# Side-chain substitutions in a minibinder against a STAS/SEC14 domain protein

## The starting design

The starting design was a 64-residue minibinder set against a STAS/SEC14 domain-containing protein from Bacteroidota. All structures and outcomes here were predicted by computation, and none was tested experimentally.

Target sequence: MRLYTHPKLRITVEEINSIPYIKEVWRGILNPVVFRDLINTSLDIYAKEIKKYKITGQDKFLLFADVTELEMIRQEEITWLDSEINPQYEKLGFTHQAVLSPITQLASNKVDEYNTEDDNAPFVTKTFKDHKKALKWFMNDISK

Starting binder: MTVEEKADEILEHFKKDVSPEEYEDFKIFLTDFVKNGPGSIVSISGKIPIDDLQKYLDKILENQ

Here is the predicted structure of the unmutated complex.
Amino acid sequence: MRLYTHPKLRITVEEINSIPYIKEVWRGILNPVVFRDLINTSLDIYAKEIKKYKITGQDKFLLFADVTELEMIRQEEITWLDSEINPQYEKLGFTHQAVLSPITQLASNKVDEYNTEDDNAPFVTKTFKDHKKALKWFMNDISK
Amino acid sequence: MTVEEKADEILEHFKKDVSPEEYEDFKIFLTDFVKNGPGSIVSISGKIPIDDLQKYLDKILENQ
């Protein structure tokens, strides 16, 4: 189900084994003002969607961020995401953030720095090169 | 040359690698790159390497 469409960002609800999760697909060169506006818009959308899923008794929530077609972002926005936005994702109820990164080695170091160091934290961010591995990671934690 | 003039020159050189609807956004990144240096932006795709932007900026500065 499509939740939001913009030239740089598409947000959908996807399912894995009948468990809904939120998928972001980012593309292109991200103007800092537009990027921050899109993130803030997405937070309002996610607050509504997670509330629906909590009613069903779901307690594990995946945000899947596909950045494979993302071309450029400012370092300051990555820092802002980590310091200002990730705490809000946790407050909304997300337990997992999967980042699907480009295969290129050049980009992977910057994306890997975004990962959560403690796998036992209530909200964990991890980077993947393969969307199936990201979904398996989430599903393994649901079975706990 | 002003920051804006440098960014415009870089844009003109690299615009063939960027779709026309991205030019305004690309110019914002180029302006920030000129002001703050190569560490201020991240090329996720690697399509336009930051080193290539820097080499061209260095050519612009040599001709001042």
């Amino acid at each position: 189900m499509r939740l939001y469409t913009h030239p740089k960002l598409r947000i959908t609800v996807e399912e894995i084994n009948s468990i809904p999760y939120i998928k972001e697909v980012w593309r292109g060169i991200l103007n800092p003002v537009v990027f921050r506006d899109l993130i803030n818009t997405s937070l309002d959308i996610y607050a509504k969607e997670i509330k629906k899923y909590k009613i069903t008794g779901q307690d594990k929530f995946l945000l899947f961020a596909d950045v494979t077609e993302l071309e450029m972002i400012r370092q300051e926005e990555i820092t802002w995401l980590d310091s200002e936005i990730n705490p809000q994702y946790e407050k909304l109820g997300f337990t997992h953030q999967a980042v699907l990164s480009p295969i290129t080695q050049l980009a992977s170091n910057k994306v890997d720095e975004y990962n959560t160091e403690d796998d036992n934290a209530p909200f964990v961010t991890k980077t993947f090169k393969d969307h199936k591995k990201a979904l398996k990671w989430f599903m393994n934690d649901i079975s706990k | 040359m002003t920051v804006e003039e440098k960014a415009d020159e870089i844009l003109e050189h690299f615009k063939k690698d960027v779709s026309p609807e991205e030019y305004e956004d690309f110019k914002i990144f180029l302006t920030d790159f000129v002001k703050n240096g190569p560490g201020s932006i991240v090329s996720i795709s690697g399509k336009i390497p930051i080193d290539d932007l820097q080499k061209y900026l260095d050519k612009i500065l040599e001709n001042q």

On the binder's second helix, Phe26 and Phe29 lay against target Ile29 and Met72, while Glu22 and Asp25 formed salt bridges with target Lys8. Further along, binder residues 40 to 45, a short strand and its flanking loops, made backbone hydrogen bonds with target Leu70, Glu71, Ile73 and Gln75. Below, residues belong to the binder unless marked as the target's.

## Variant 1: Phe29→Leu + Ser43→Phe + Ile44→Phe

Given Phe29→Leu + Ser43→Phe + Ile44→Phe, the binder was predicted to bind better. Leu29 stayed against target Ile29, Met72 and Ile73, and Phe43 rested on target Met72. Phe44 reached further than isoleucine, adding nonpolar contacts with target Val67, Ala107 and Val111. That packing may have helped, although the three effects were not separated here. This variant became the running best.

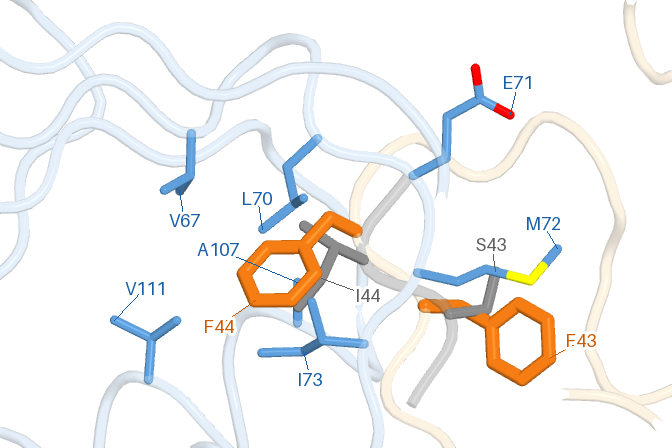
Ile44→Phe and Ser43→Phe, old side chains gray and new ones orange, with target residues including Val67, Met72 and Val111 in blue. The close-ups each come from a single predicted structure, whose polar contacts are dashed; the discussion ignores those that don't recur across predictions.

## Variant 2: Val42→Leu

For Val42→Leu, predicted binding moved in neither direction. Leucine kept valine's backbone hydrogen bond to target Ile73 and added packing against target Ile73 and Ala107, while Phe44 lost a backbone hydrogen bond to target Thr104. Gains and losses may have cancelled, and valine stayed.

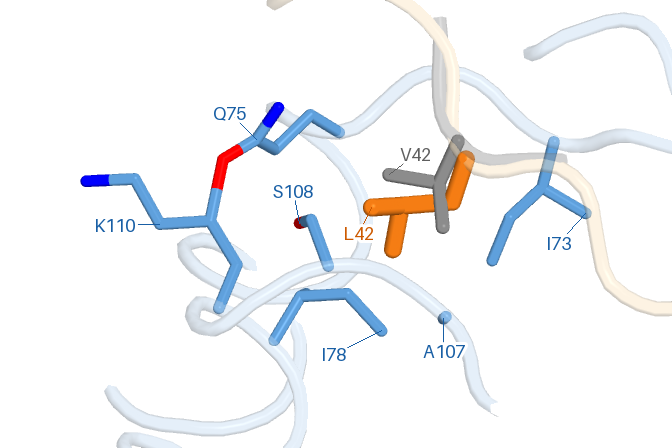
Val42→Leu beside target Ile73, Gln75, Ile78 and Ala107.

## Variant 3: Phe44→Ser

Bearing Phe44→Ser, the binder was expected to bind about as strongly as the running best. Serine gave up the ring's broad packing and only grazed target Leu70, Glu71, Pro102 and Thr104. The contacts did not explain why this cost so little. Phe44 was retained.

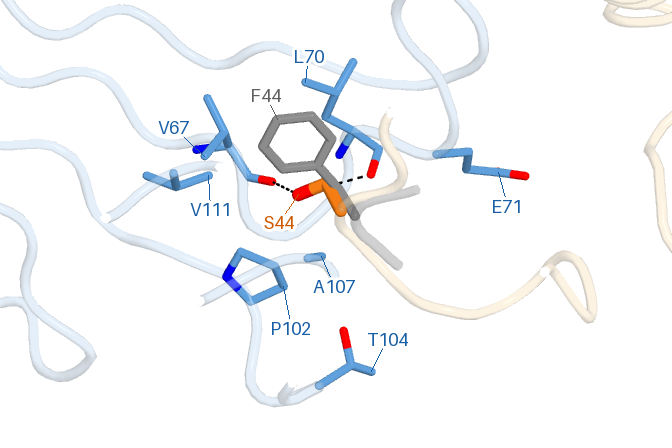
Phe44→Ser with target Leu70, Glu71, Pro102 and Thr104.

## Variant 4: Glu22→Arg + Ile41→Trp + Phe43→Met

Checked in silico, Glu22→Arg + Ile41→Trp + Phe43→Met looked like a downgrade. Arg22 paired with target Glu71 but abandoned glutamate's links to target Lys8 and Ile29. Trp41 extended its position's packing to target Ile73 and Arg74, and Met43 remained on target Met72. A positive charge near the target's lysine was one plausible cause. None of the three was kept.

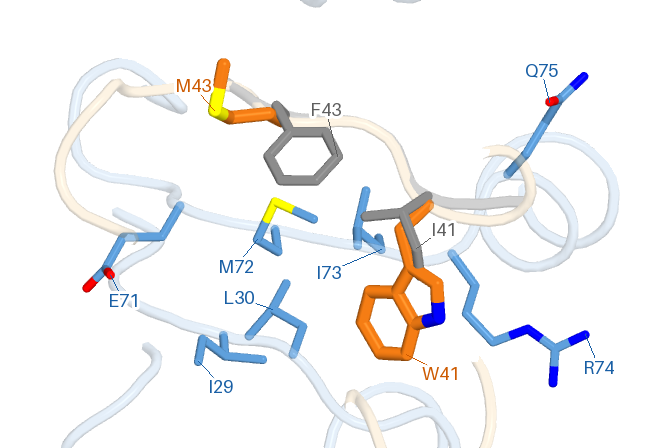
Ile41→Trp and Phe43→Met near target Met72, Ile73 and Arg74.

## Variant 5: Leu29→Met

After Leu29→Met, the binder was predicted to bind much as before. Methionine covered the same target Ile29, Met72 and Ile73 and also reached target Arg74, suggesting that this patch accepted more than one hydrophobic shape. The running best kept leucine.

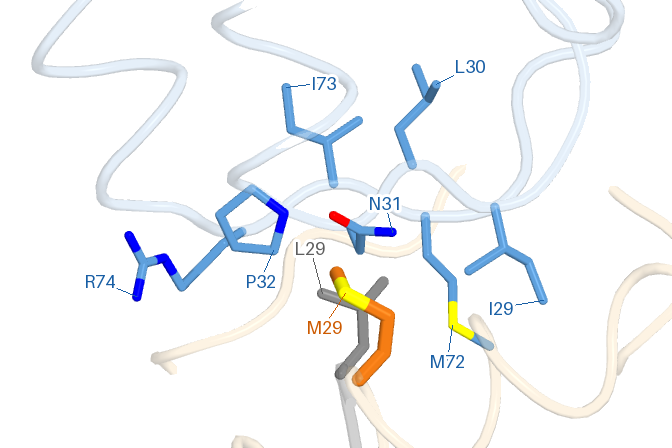
Leu29→Met facing target Ile29, Met72, Ile73 and Arg74.

## Variant 6: Glu22→Asn + Ser45→Gln

With Glu22→Asn + Ser45→Gln, the binder was expected to bind better. Asn22 replaced the salt bridge to target Lys8 with a hydrogen bond and removed a negative charge from beside target Glu71. Gln45 traded serine's contacts with target Leu70 and Glu71 for a hydrogen bond to the backbone of target Glu69 and packing against target Pro102. Either reduced repulsion or glutamine's longer reach could have contributed. Both substitutions entered the running best.

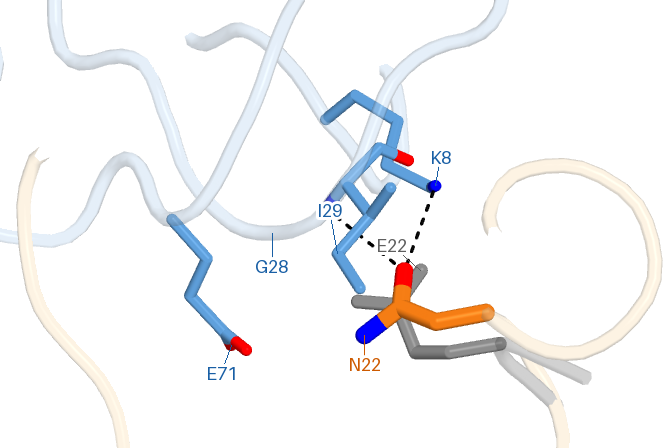
Glu22→Asn among target Lys8, Gly28, Ile29 and Glu71.

## Variant 7: Asp25→Ile + Phe26→Val + Phe43→Tyr

For Asp25→Ile + Phe26→Val + Phe43→Tyr, the direction of predicted binding was sharply downward. Ile25 could not reproduce aspartate's salt bridge to target Lys8 or its hydrogen bonds to target Asn31. The smaller Val26 lost target Met72 and scarcely reached target Ile29, whereas Tyr43 packed as phenylalanine had. Both polar and nonpolar losses on the helix could have mattered, and the variant was dropped.

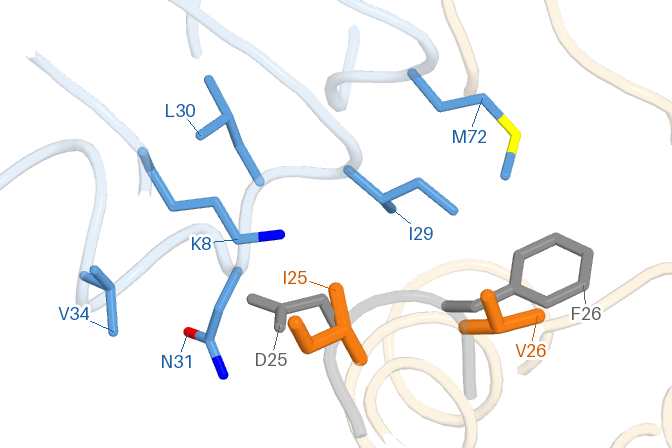
Asp25→Ile and Phe26→Val with target Lys8, Ile29, Asn31 and Met72.

## Variant 8: Val42→Ile + Gln45→Pro

Carrying Val42→Ile + Gln45→Pro, the binder was computed to bind less strongly. Ile42 preserved the backbone pairing and exchanged contact with target Lys110 for target Ile78 and Val111. Proline, which cannot donate a hydrogen bond, lost glutamine's link to target Glu69, a possible reason for the decline. Neither substitution was carried forward.

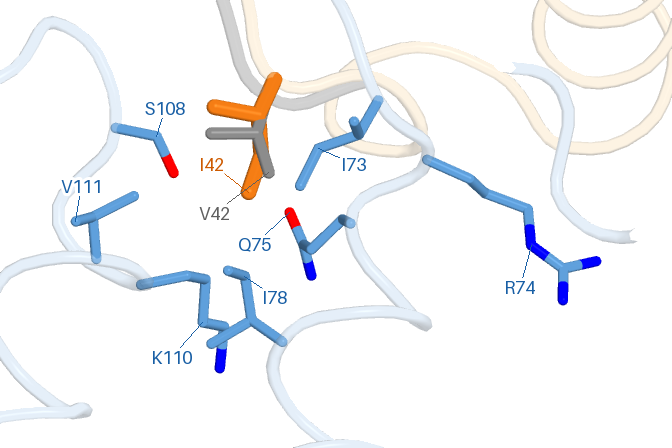
Val42→Ile near target Ile73, Gln75, Ile78 and Val111.

## Variant 9: Asp25→Tyr + Gly39→Asp + Gln45→Asn

Modelled together, Asp25→Tyr + Gly39→Asp + Gln45→Asn looked like a large downgrade. Tyr25 lay against target Lys8 and Asn31 without aspartate's salt bridge or hydrogen bonds. Asp39, like glycine, remained at the fringe, and Asn45 shifted from target Glu69 to target Leu70 and Glu71. Suspicion again fell on position 25, and the running best stood.

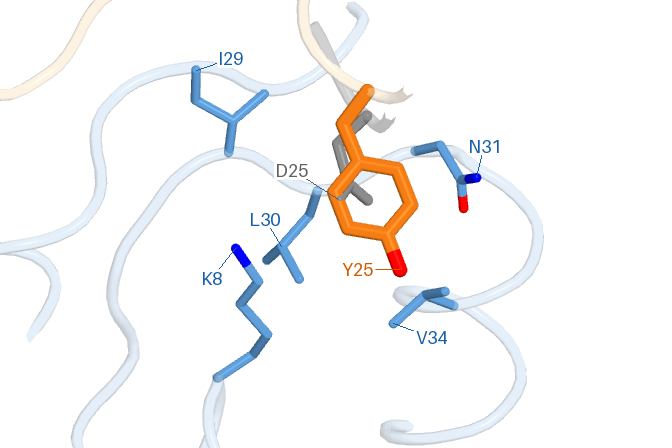
Asp25→Tyr beside target Lys8, Ile29, Asn31 and Val34.

## Variant 10: Leu29→Lys

After Leu29→Lys, the binder was predicted to bind far more loosely. No reliable bound arrangement emerged, so lysine's contacts were unknown. Leucine had sat among target Ile29, Met72, Ile73 and Arg74, where a positive charge would probably be poorly solvated and repelled by the arginine. Leucine stayed.

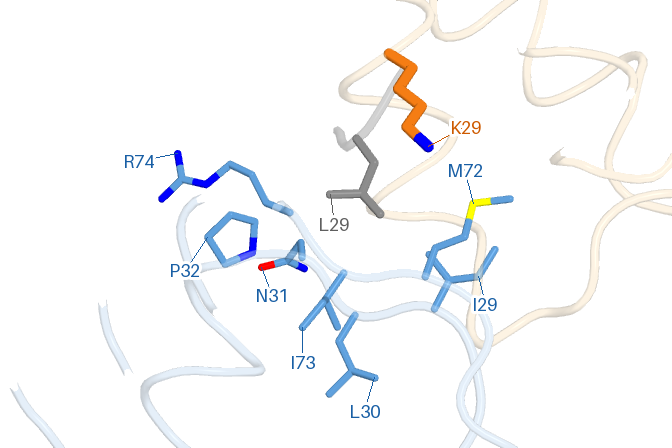
Leu29→Lys laid onto the earlier design's pose, with target Ile29, Met72, Ile73 and Arg74.

## Variant 11: Phe44→Ile

Given Phe44→Ile, the binder was expected to bind worse. Restoring the starting residue preserved the backbone hydrogen bond to target Glu71 but lost packing against target Val67, Ile73 and Val111, among others. Since serine had been tolerated in an earlier background, lost packing was an incomplete explanation; isoleucine's branching next to the backbone may have suited this loop poorly. Phe44 remained.

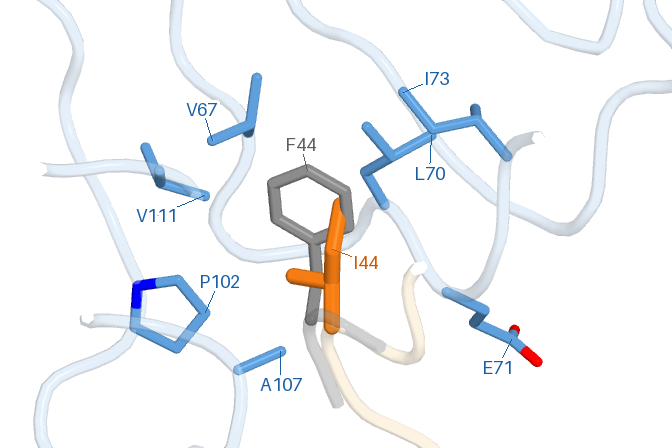
Phe44→Ile among target Val67, Leu70, Ile73 and Val111.

## Variant 12: Phe43→Ser

For Phe43→Ser, the direction of predicted binding was upward. Serine, the starting residue, gave up the ring's packing against target Met72 and only brushed the surface. Elsewhere, Val18 met target Ile29 and Asn22 met target Gly28, so the binder may have settled differently, though the local contacts offered no clear reason. This became the running best, showing that a substitution inherited from a successful combination need not be useful itself.

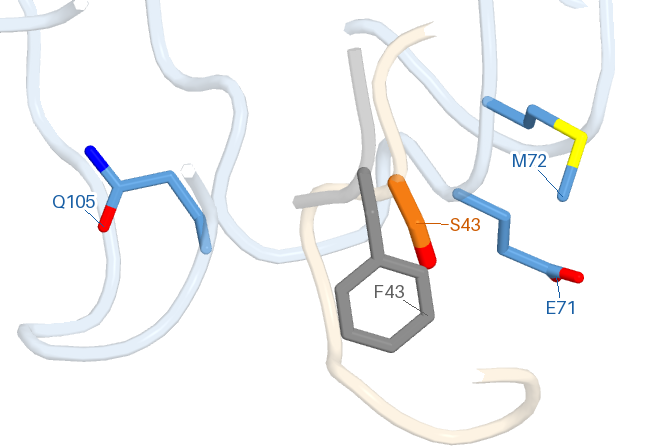
Phe43→Ser near target Glu71, Met72 and Gln105.

## Variant 13: Asn22→Asp + Val42→Ile + Phe44→Lys

Bearing Asn22→Asp + Val42→Ile + Phe44→Lys, the binder was predicted to bind less strongly. Asp22 regained a salt bridge to target Lys8 but returned a negative charge to the vicinity of target Glu71. Ile42 lost contact with target Lys110, and Lys44 left target Leu70 and Ile73 to pair with target Glu69. The new salt bridges apparently did not cover these costs, and the variant was set aside.

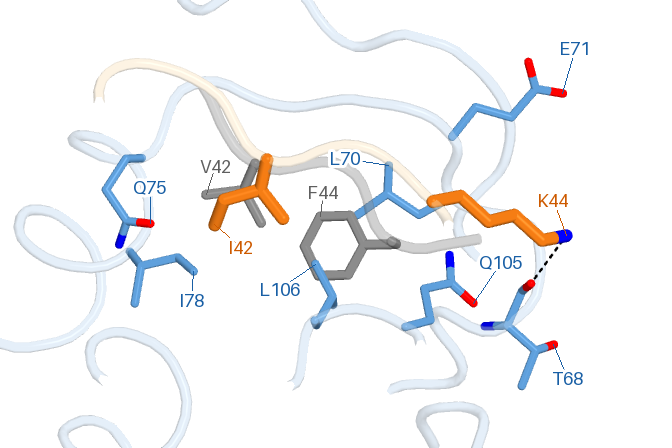
Phe44→Lys and Val42→Ile with target Thr68, Leu70, Glu71 and Gln75.

## Variant 14: Leu29→Lys + Phe44→Leu

Checked in silico, Leu29→Lys + Phe44→Leu looked like a severe downgrade. The binder could not be placed with confidence, leaving no new contacts to interpret. Lys29 alone had done the same, so little could be learned about Leu44. The running best was unchanged.

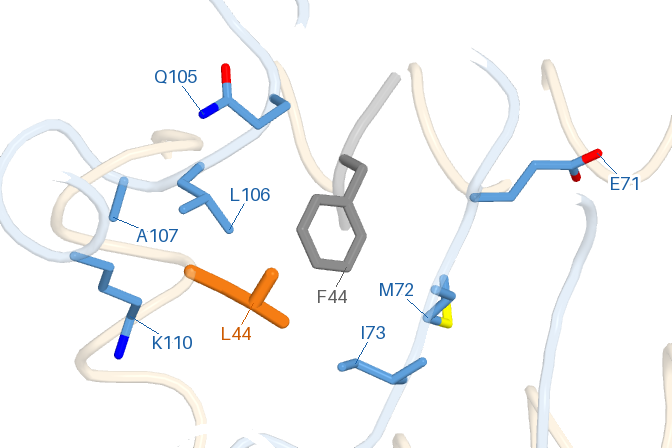
Phe44→Leu laid onto the earlier design's pose, with target Glu71, Met72 and Ile73.

## Variant 15: Asp25→Met

After Asp25→Met, the binder was expected to bind far more loosely. Methionine touched target Lys8, Ile29, Leu30 and Val34, but the salt bridge and the hydrogen bonds to target Asn31 were gone. This substitution isolated position 25 and, in line with isoleucine and tyrosine, suggested that packing could not replace those polar bonds. Aspartate was kept.

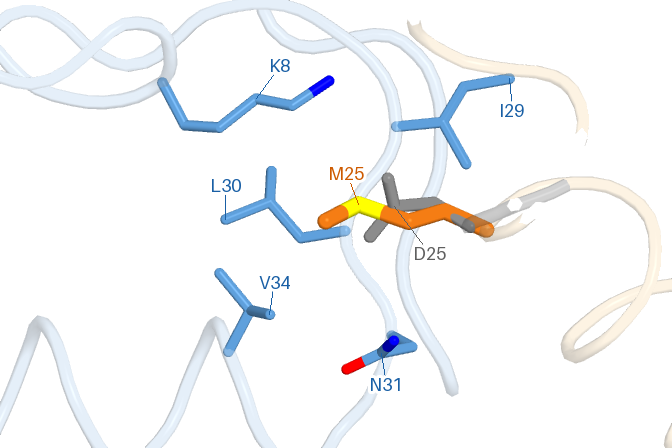
Asp25→Met beside target Lys8, Leu30, Asn31 and Val34.

## Variant 16: Phe44→Met + Lys47→Arg

With Phe44→Met + Lys47→Arg, the binder was predicted to bind about the same. Met44 held on to target Leu70 and Glu71 while exchanging target Ile73 for target Gln105. Arg47 formed a salt bridge with target Glu71, which lysine had hardly reached, but Asp25 lost its bond to the backbone of target Asn31. These shifts may have balanced, and neither substitution was adopted.

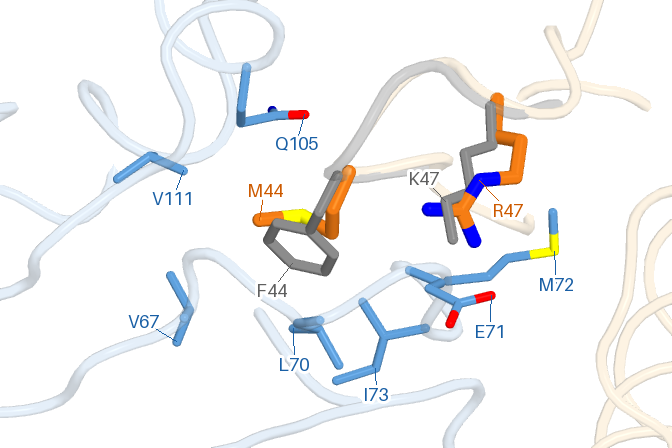
Phe44→Met and Lys47→Arg near target Leu70, Glu71 and Gln105.

## The overall best design

Variant 12 was the overall best, with a confidently modelled interface and far better predicted binding than the start. Its net changes were Glu22→Asn + Phe29→Leu + Ile44→Phe + Ser45→Gln.

Final binder: MTVEEKADEILEHFKKDVSPENYEDFKILLTDFVKNGPGSIVSFQGKIPIDDLQKYLDKILENQ

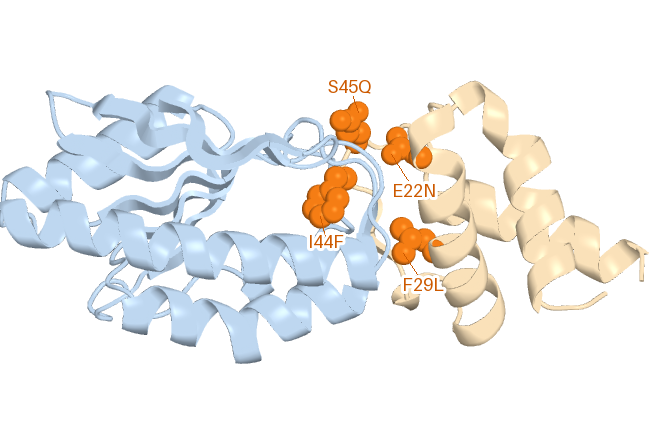
The whole final complex, target pale blue and binder pale orange, with side chains that differ from the start as orange spheres.

## What this target wants from a binder

On the helix, the predictions favored aspartate at position 25, bonded to target Lys8 and Asn31, and a hydrophobic residue such as leucine or methionine at 29, sharing target Ile29 and Met72 with Phe26. At 22 they leaned toward neutral asparagine, which could bond to target Lys8 without repelling target Glu71, although that position was never changed alone.

Along the strand and its loops, the favored designs paired the backbones of residues 40, 42 and 44 with target Gln75, Ile73 and Glu71. Valine or leucine served at 42, serine was preferred to phenylalanine at 43, and phenylalanine to isoleucine at 44, though a ring there was not essential. Glutamine at 45 reached the target's backbone, but its predicted benefit was seen only together with Asn22.

The predictions argued most strongly against putting lysine at 29 or trading Asp25 for a hydrophobic side chain. Extra packing or a new salt bridge was no guarantee of better predicted binding.